# Mutational analysis of an antibody Fv against a putative mercury ion binding protein

The target is a putative mercury ion binding protein from Bacillota, or possibly one domain of it.

Target sequence: MTTVKIAGMSCNHCVMGVKKALSAIPGIENLQVEIGAARLEGNVDLEAVKRAIEEEGYEVVEVA

Starting antibody Fv: VH: QVQLKESGPGLVAPSQSLSITCTVSGFTFTRYPRHWVRQPPGKGLEWLGIIDNKDSAYYDSALMSRLSISKDNSKSQVFLKMNSLQSTDTAMYYCASDLKIVDESEDYWGQGTLVTVSA VL: DVLMTQTPLSLPVSLGDQASISCRSSQILLFGDGIDLLEWYLQKPGQSPKLLIYKGSNLASGVPDRFSGSGSGTDFTLKISGVEAEDLGVYYCFQGGNETATFGGGTQLEIK

In silico complex, binder last:
Amino acid sequence: MTTVKIAGMSCNHCVMGVKKALSAIPGIENLQVEIGAARLEGNVDLEAVKRAIEEEGYEVVEVA
Amino acid sequence: QVQLKESGPGLVAPSQSLSITCTVSGFTFTRYPRHWVRQPPGKGLEWLGIIDNKDSAYYDSALMSRLSISKDNSKSQVFLKMNSLQSTDTAMYYCASDLKIVDESEDYWGQGTLVTVSA
Amino acid sequence: DVLMTQTPLSLPVSLGDQASISCRSSQILLFGDGIDLLEWYLQKPGQSPKLLIYKGSNLASGVPDRFSGSGSGTDFTLKISGVEAEDLGVYYCFQGGNETATFGGGTQLEIK
């Protein structure tokens, strides 16, 4: 379980945008997105995850 | 320090338009969504709308035909425009911003600016 | 839009009492993958609102632990154990996770 903390999300549109962008990344097995975070499992390219979130206009503030 | 300050016209005649500017300092302007909220004198808070960091705006459904929210990132400003003002639009108008991360949340509000709609 | 109904409208209490404020939404507030996006705000006289509780039960920074939030789905409660004079003001519930956001009608806490 990897938790990516995200700043700049405010509502369901933000969540759906991030969920759609991250769903396109190979290797993610169990994706959950909420306001302020994405949680994911699997063999995941975390730089691709960060880039996808930032391309949606949000900020990755921590990966744990 | 995060600071938000509203600047508006004070007194406006009925049927005219309202324009309010929210100026933001002390954080990265594009990082936080901005809300507009009003409070008629002696009454509760009414949410008006939001502009997100991708410049998408969403509005209260009853007011959306009269509202426009925009921003100018180079000036760290967010704007509220409301058309066809009536006396029931008299209120204190606030801009607000928040940081929502999974395990913490902070809010920032301006002091508000009173707009009075009167003939 | 989501309708947010607060009760009571006015809540007179003595210092040291427990206060309880109810908020009911017209729709389930479970958002994203399972989080209630219910917030509580306090507006003290002459001041801007300030966040007390987010995600239904989480205390905002600097909020004393005498405040607690509970509930889920459509029914939420704010409790204040041992009300102090500085708690005077109007309390609002708020949902901001849908396309539009909504405040409750407010509950005025009155110190006897």

The site spans the loop from G8 to C11 and the helix that follows, the turn at I35 and G36, the loop at G57 and Y58, and neighboring strands. Numbering is sequential along each chain. Binder residues and mutations carry the prefix VH or VL, and all other residues belong to the target.

All structures and binding effects described here are computed, not measured. Each step mutates the working design, meaning the best design so far, and is judged against it.

## 1. VH R31F, VH K54D, VH K100Y and VL I35F

This step removes two positive side chains that form salt bridges, VH R31 with E59 and VH K54 with E56. It also places aromatic rings at VH K100, which packs against I35, and VL I35, which lies against E34.

The prediction flags a possible affinity loss, and the starting design stays. The variant has no reliable pose, so its contacts cannot be read. Giving up both salt bridges and putting an aspartate near E56 is a plausible cause.

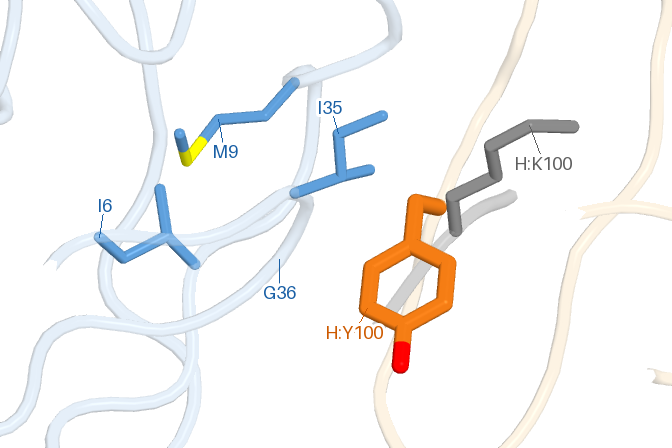
VH K100Y near I6, M9, I35 and G36, with the old side chain in gray, the new one in orange and target residues in blue. These views use one predicted model apiece and draw its polar contacts as dashes; the text goes by what most predictions agree on, which may be fewer bonds.

## 2. VH N53L, VH K54N, VL F31L and VL G97E

In CDR-H2, VH N53 hydrogen-bonds to the G57 backbone and rests on Y58, while VH K54 pairs with E56. VL F31 packs against N12, and VL G97 forms a backbone hydrogen bond with it.

As for these mutations, the binder is predicted to bind worse, and they are dropped. The complex cannot be placed with confidence. The lost polar contacts of CDR-H2 may matter, but no single cause can be assigned.

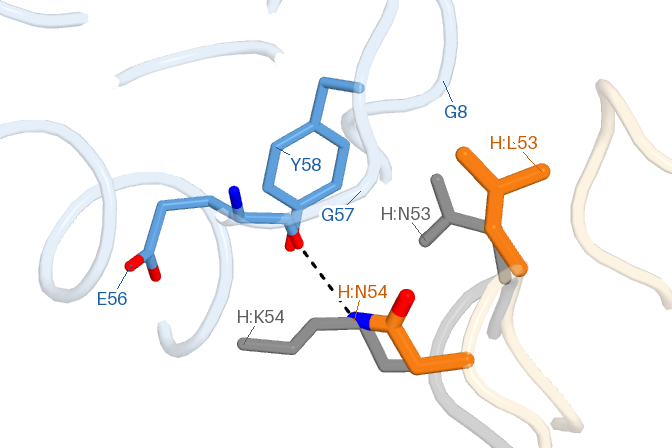
VH N53L and VH K54N near G8, E56, G57 and Y58.

## 3. VH L99I, VH D103T, VL G32N and VL I35V

VH L99 only grazes A7, as VL G32 does V15 and V33. VH D103 forms a salt bridge with K5, and VL I35 packs against E34.

With this set, predicted association seems to deteriorate, so the starting design remains. The pose is again uncertain. Threonine cannot keep the charge pairing with K5, which may contribute.

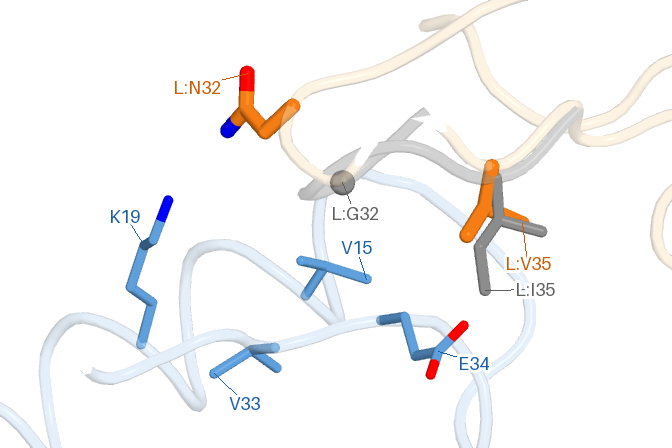
VL G32N and VL I35V near V15, K19, V33 and E34.

## 4. VH P33N

VH P33, in CDR-H1, packs against G8 and S10. Its side chain cannot form hydrogen bonds.

Checked in silico, the mutation looks like an upgrade and enters the working design. VH N33 keeps the S10 contact and hydrogen-bonds to the M9 backbone. A small amide probably suits this loop because it can pair with exposed backbone groups.

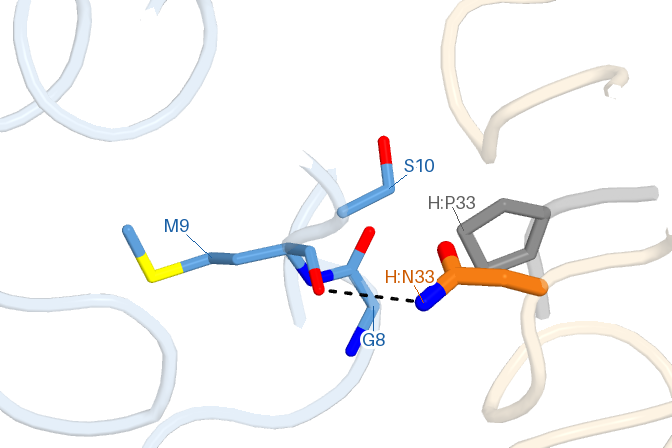
VH P33N beside G8, M9 and S10.

## 5. VL D33N, VL L37Y and VL G96H

VL D33 forms a salt bridge with K19, packs against Q32 and hydrogen-bonds to the V33 backbone. VL L37 contacts I35, and VL G96 lightly touches S10 and C11.

The computed consequence for complex formation is a large loss, and the set is discarded. No dependable pose emerges. The neutralized aspartate and the two bulkier side chains are all candidate causes.

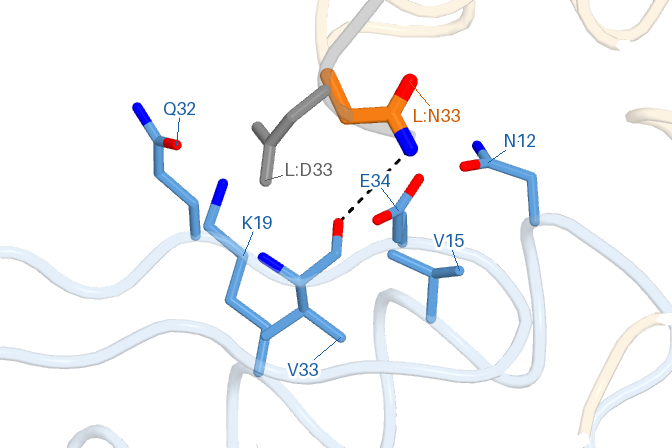
VL D33N near N12, V15, K19, Q32, V33 and E34.

## 6. VH N53V, VL F31D, VL G96H and VL G97F

VH N53 hydrogen-bonds to the G57 backbone. The other positions face the stretch from S10 to N12: VL F31 packs against N12, VL G96 brushes S10 and C11, and VL G97 bonds to N12 backbone to backbone.

This variant is predicted to engage the target far more strongly than the working design, and replaces it. VH V53 trades the hydrogen bond for packing against G8 and Y58. VL H96 hydrogen-bonds to the S10 backbone, VL F97 keeps the backbone bond while packing against N12, and VL D31 maintains contact with N12. Nearby, VL L37 now reaches C11 and N12, and VH N33 moves its hydrogen bond from M9 to G8, leaving S10.

A closer fit around this loop probably underlies the gain, though no mutation can be credited alone. VL G96H, also present in step 5, is evidently tolerated in this company.

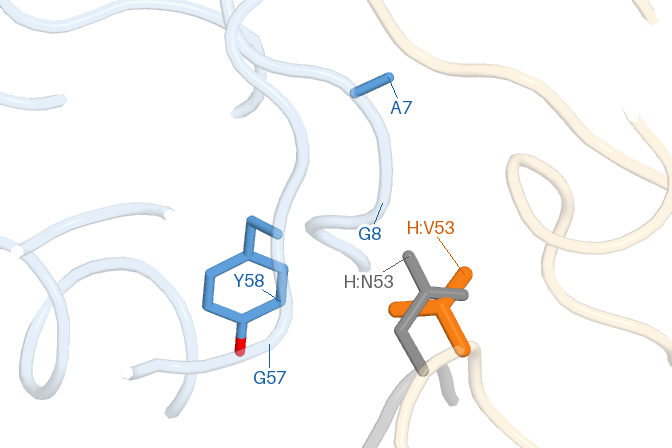
VH N53V near A7, G8, G57 and Y58.

## 7. VL L37G, VL K55D, VL H96G and VL N98Y

VL L37 packs against C11, N12 and I35. VL K55, in CDR-L2, forms a salt bridge with E34, lies against I35 and hydrogen-bonds to its backbone. VL H96 bonds to the S10 backbone, and VL N98 skims C11.

The prediction flags a possible large affinity loss, and the set is rejected. VL G37 and VL D55 make no stable contact, VL G96 loses the hydrogen bond, and VL Y98 still only skims C11. Stripping so much of the VL interface likely explains the result, and aspartate may also repel E34.

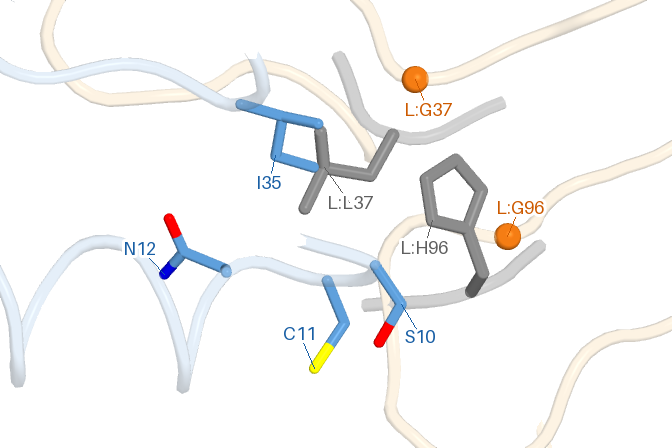
VL H96G and VL L37G near S10, C11, N12 and I35.

## 8. VL L37V, VL K55Y, VL N98D and VL E99R

This step shortens VL L37, which spans C11, N12 and I35, and removes the charge of VL K55, the partner of E34. VL N98 is marginal to C11, while VL E99 packs against and hydrogen-bonds to H13.

As for this combination, the binder ends up binding far worse in the model, and the working design stands. VL V37 reaches only I35, and VL D98 stays peripheral. VL Y55 keeps the I35 contacts without the salt bridge, and VL R99 touches H13 without the hydrogen bond. Any of these losses could contribute.

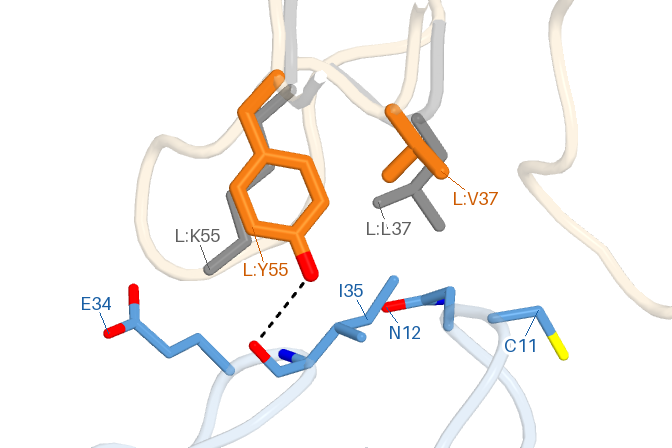
VL K55Y and VL L37V near C11, N12, E34 and I35.

## 9. VH N33Y, VH I101L, VL L37V and VL F97M

VH N33 hydrogen-bonds to the G8 backbone, and VH I101, in CDR-H3, covers the strand residues K5, A7 and V61. VL L37 contacts C11, N12 and I35, and VL F97 contacts N12.

With these mutations, predicted association seems to deteriorate sharply, and none is kept. VH Y33 packs against M9 and S10 but lacks the hydrogen bond. VH L101 retains only A7, VL V37 scarcely reaches I35, and VH V102 loses its backbone bond to G36. VL M97 preserves the N12 contacts, so the damage probably lies at the other positions.

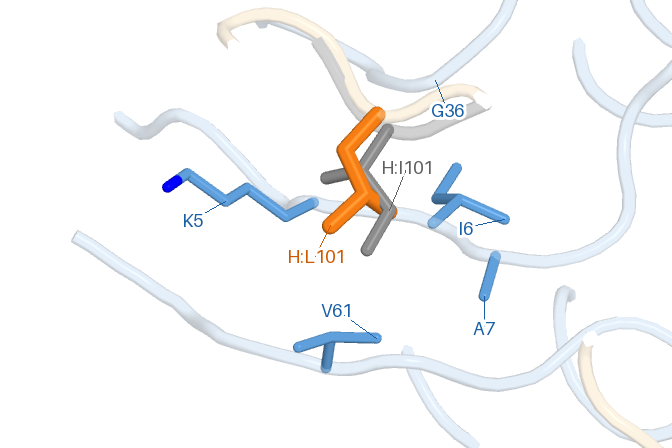
VH I101L near K5, I6, A7, G36 and V61.

## 10. VL L37N

A polar side chain of similar size replaces VL L37, which packs against C11, N12 and I35.

Checked computationally, this looks like a downgrade, and leucine stays. VL N37 makes only glancing contact with those residues, and VH I101 loses A7 and V61. The position appears to need a nonpolar side chain long enough to bridge C11 and I35, consistent with the reduced contacts of glycine and valine.

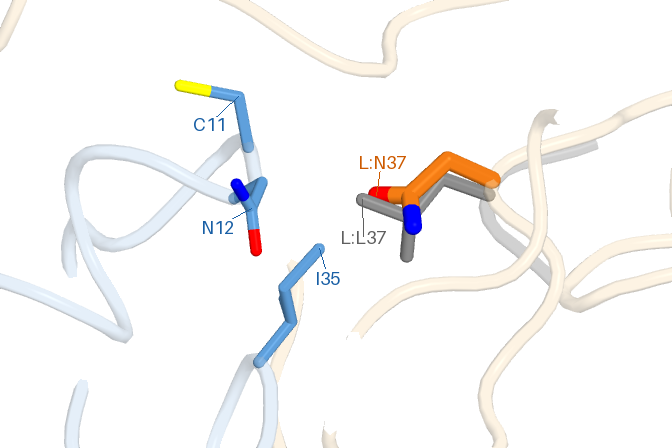
VL L37N beside C11, N12 and I35.

## 11. VL K55Y

This mutation from step 8 now appears alone. VL K55 pairs with E34 and contacts both the side chain and the backbone of I35.

Its predicted effect on complex formation is a large loss, so lysine is retained. VL Y55 still packs against I35, but the salt bridge and hydrogen bond are gone, and VH K100 also leaves I35. Packing alone apparently cannot replace a flexible, positive side chain here. This mutation could account for much of step 8.

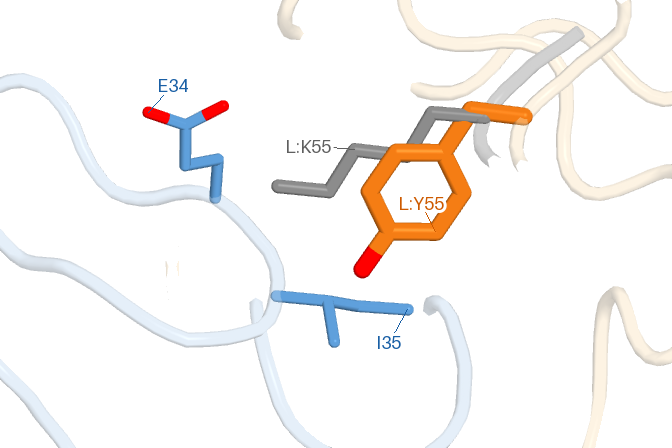
VL K55Y beside E34 and I35.

## 12. VH L99N, VH I101L and VL K55V

VH L99 lightly touches A7, VH I101 packs against K5, A7 and V61, and VL K55 holds E34 and I35.

This variant is predicted to engage the target less strongly than the working design and is set aside. VH N99 and VL V55 have no lasting contact. VH L101 shifts from K5 to I6 while keeping A7 and V61, and the VH V102 bond to G36 disappears. Losing the lysine probably contributes, although the contacts do not explain why the penalty is smaller than in step 11.

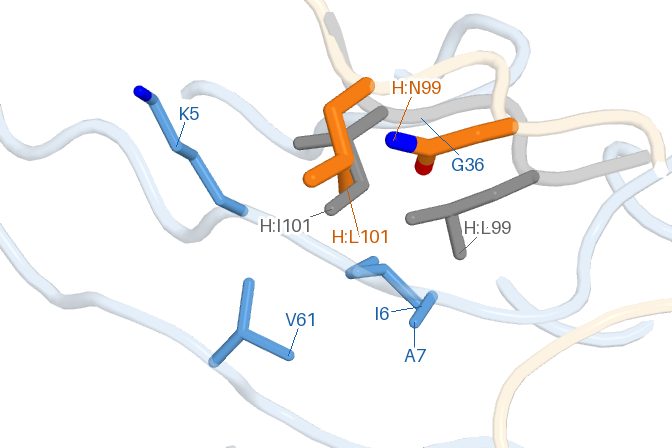
VH I101L and VH L99N near K5, I6, A7, G36 and V61.

## 13. VH N33H, VH V102I, VL G32S and VL F97A

VH N33 bonds to the G8 backbone, and VH V102 packs against K5 and A37 with a backbone bond to G36. VL G32 grazes N12 and K19, while VL F97 packs against N12 and bonds to its backbone.

The prediction flags a possible large affinity loss, and the working design is unchanged. Yet VH H33 adds contacts with M9 and S10, VH I102 reaches E34, and VL S32 hydrogen-bonds to N12. VL A97 keeps the backbone bond but loses the packing. The missing ring or crowding elsewhere may be responsible, but the contacts alone do not account for so large a drop.

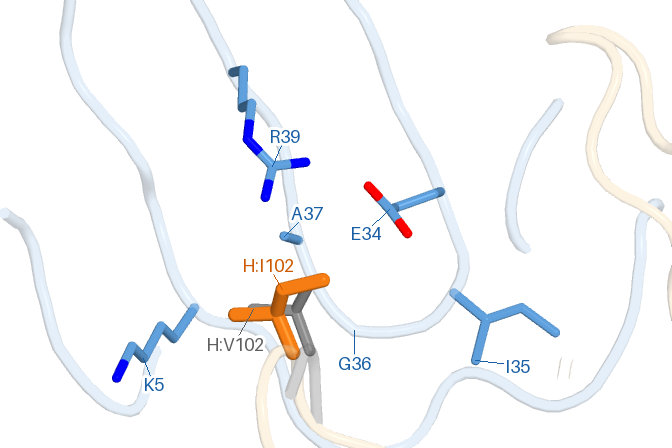
VH V102I near K5, E34, I35, G36, A37 and R39.

## 14. VH V102A

This step trims VH V102, whose side chain lies against K5 and A37 and whose backbone bonds to G36.

As for VH V102A, the binder is predicted to bind better, and the mutation is carried forward. Alanine keeps K5 and the G36 bond but gives up A37. Neighboring VH D103 gains a salt bridge with R39, although VH I101 loses V61. A smaller side chain may let CDR-H3 settle more favorably, which would also fit the result with isoleucine.

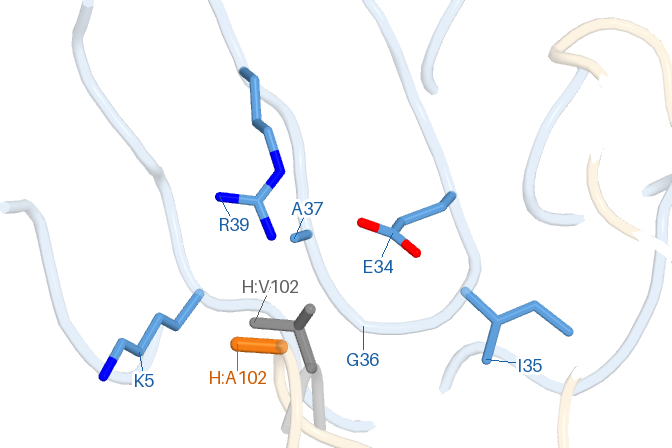
VH V102A near K5, E34, I35, G36, A37 and R39.

## 15. VH I50H, VH S56D and VL D33G

In CDR-H2, VH I50 just reaches S10, and VH S56 has no consistent contact. VL D33 forms a salt bridge with K19, packs against Q32 and V33, and hydrogen-bonds to the V33 backbone.

With this set, predicted association seems to improve, and all three mutations join the working design. VH H50 and VH D56 add no contacts, and VL G33 only brushes V15 and V33. However, the VL G32 backbone now hydrogen-bonds to K19, and VH I101 regains V61. Glycine may let CDR-L1 rearrange enough to offset the lost salt bridge, but its share of the gain is unresolved.

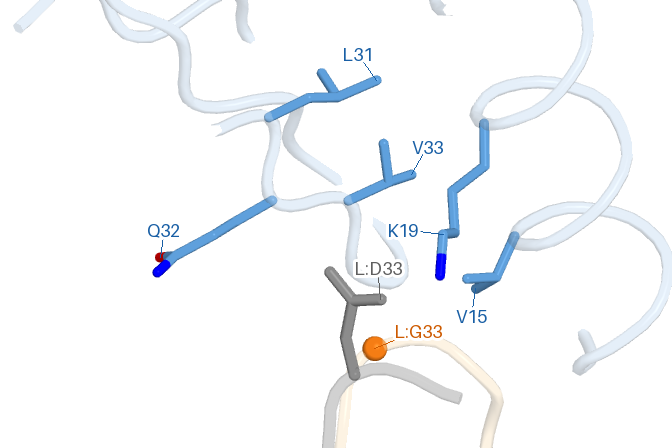
VL D33G near V15, K19, L31, Q32 and V33.

## 16. VH R31N, VH N33G, VL G33Y and VL H96G

VH R31 packs against A7, E59 and V61 and forms a salt bridge with E59. VH N33 and VL H96 hydrogen-bond to the backbone at G8 and S10, respectively. VL G33 sits lightly against V15 and V33.

Checked in silico, the set looks like a major downgrade and is not adopted. VH N31 only grazes G57, VH G33 loses contact, and VL G96 no longer bonds to S10. VL Y33 packs against V15, K19, Q32 and V33, but this apparently cannot offset the lost polar anchors.

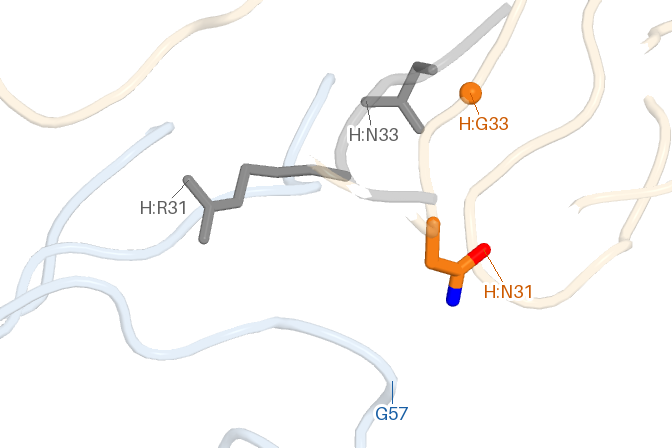
VH R31N and VH N33G with G57, the old binder laid onto the new pose.

## 17. VH I101L, VL D31L and VL G33K

VH I101 covers K5, A7 and V61. In CDR-L1, VL D31 packs against N12, and VL G33 has slight contact with V15 and V33.

The modelled consequence for complex formation is a large loss, and the working design is retained. VL L31 extends to V15 and I35, and VL K33 hydrogen-bonds to Q32. VH L101, however, keeps only A7, and VH A102 loses both K5 and its G36 bond. That bond disappears in every variant carrying VH I101L, suggesting that isoleucine helps position CDR-H3, although the mutation is never tested alone.

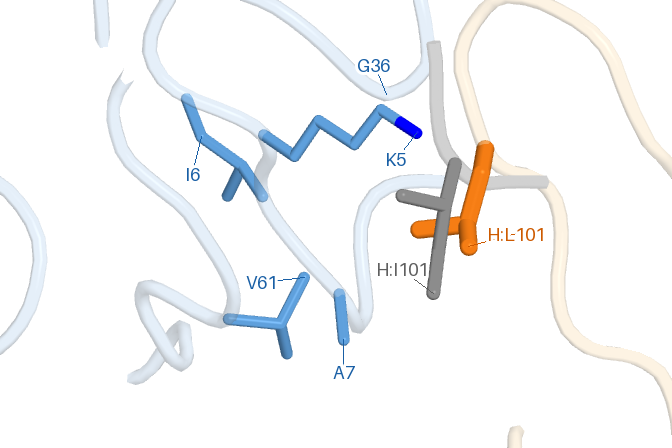
VH I101L near K5, I6, A7, G36 and V61.

## The best design and what the target favors

The best design comes from step 15. It is predicted to bind far better than the starting Fv, with a confidently modelled interface. It carries VH P33N, VH I50H, VH N53V, VH S56D, VH V102A, VL F31D, VL D33G, VL G96H and VL G97F.

Final sequences: VH: QVQLKESGPGLVAPSQSLSITCTVSGFTFTRYNRHWVRQPPGKGLEWLGHIDVKDDAYYDSALMSRLSISKDNSKSQVFLKMNSLQSTDTAMYYCASDLKIADESEDYWGQGTLVTVSA VL: DVLMTQTPLSLPVSLGDQASISCRSSQILLDGGGIDLLEWYLQKPGQSPKLLIYKGSNLASGVPDRFSGSGSGTDFTLKISGVEAEDLGVYYCFQHFNETATFGGGTQLEIK

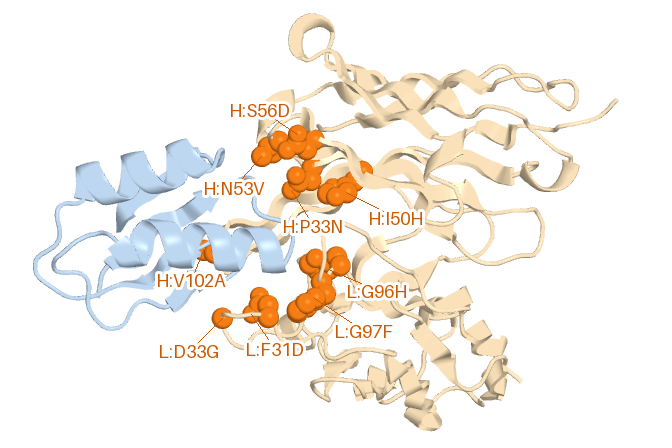
The whole final complex, with the target in pale blue, the binder in pale orange and side chains that differ from the start as orange spheres.

Single mutations give the firmest guidance. The predictions favor lysine at VL 55 to pair with E34 and hold I35, and leucine at VL 37 to span C11, N12 and I35. They also favor a small amide at VH 33 for the backbone around G8, and alanine at VH 102, where the backbone bonds to G36.

Combined mutations support the rest less directly. The predictions favor histidine at VL 96 against the S10 backbone, phenylalanine at VL 97 against N12, valine at VH 53 against G8 and Y58, and isoleucine at VH 101 across K5, A7 and V61. Positive side chains at VH 31 and VH 54 suit the acidic E59 and E56, whereas the salt bridge from VL 33 to K19 appears dispensable.

The predictions argue against removing the charge at VL 55, making VL 37 shorter or polar, placing leucine at VH 101, and adding bulk at VH 102. Extra contacts at the edge of the site do not appear to compensate for lost salt bridges and hydrogen bonds to the target backbone.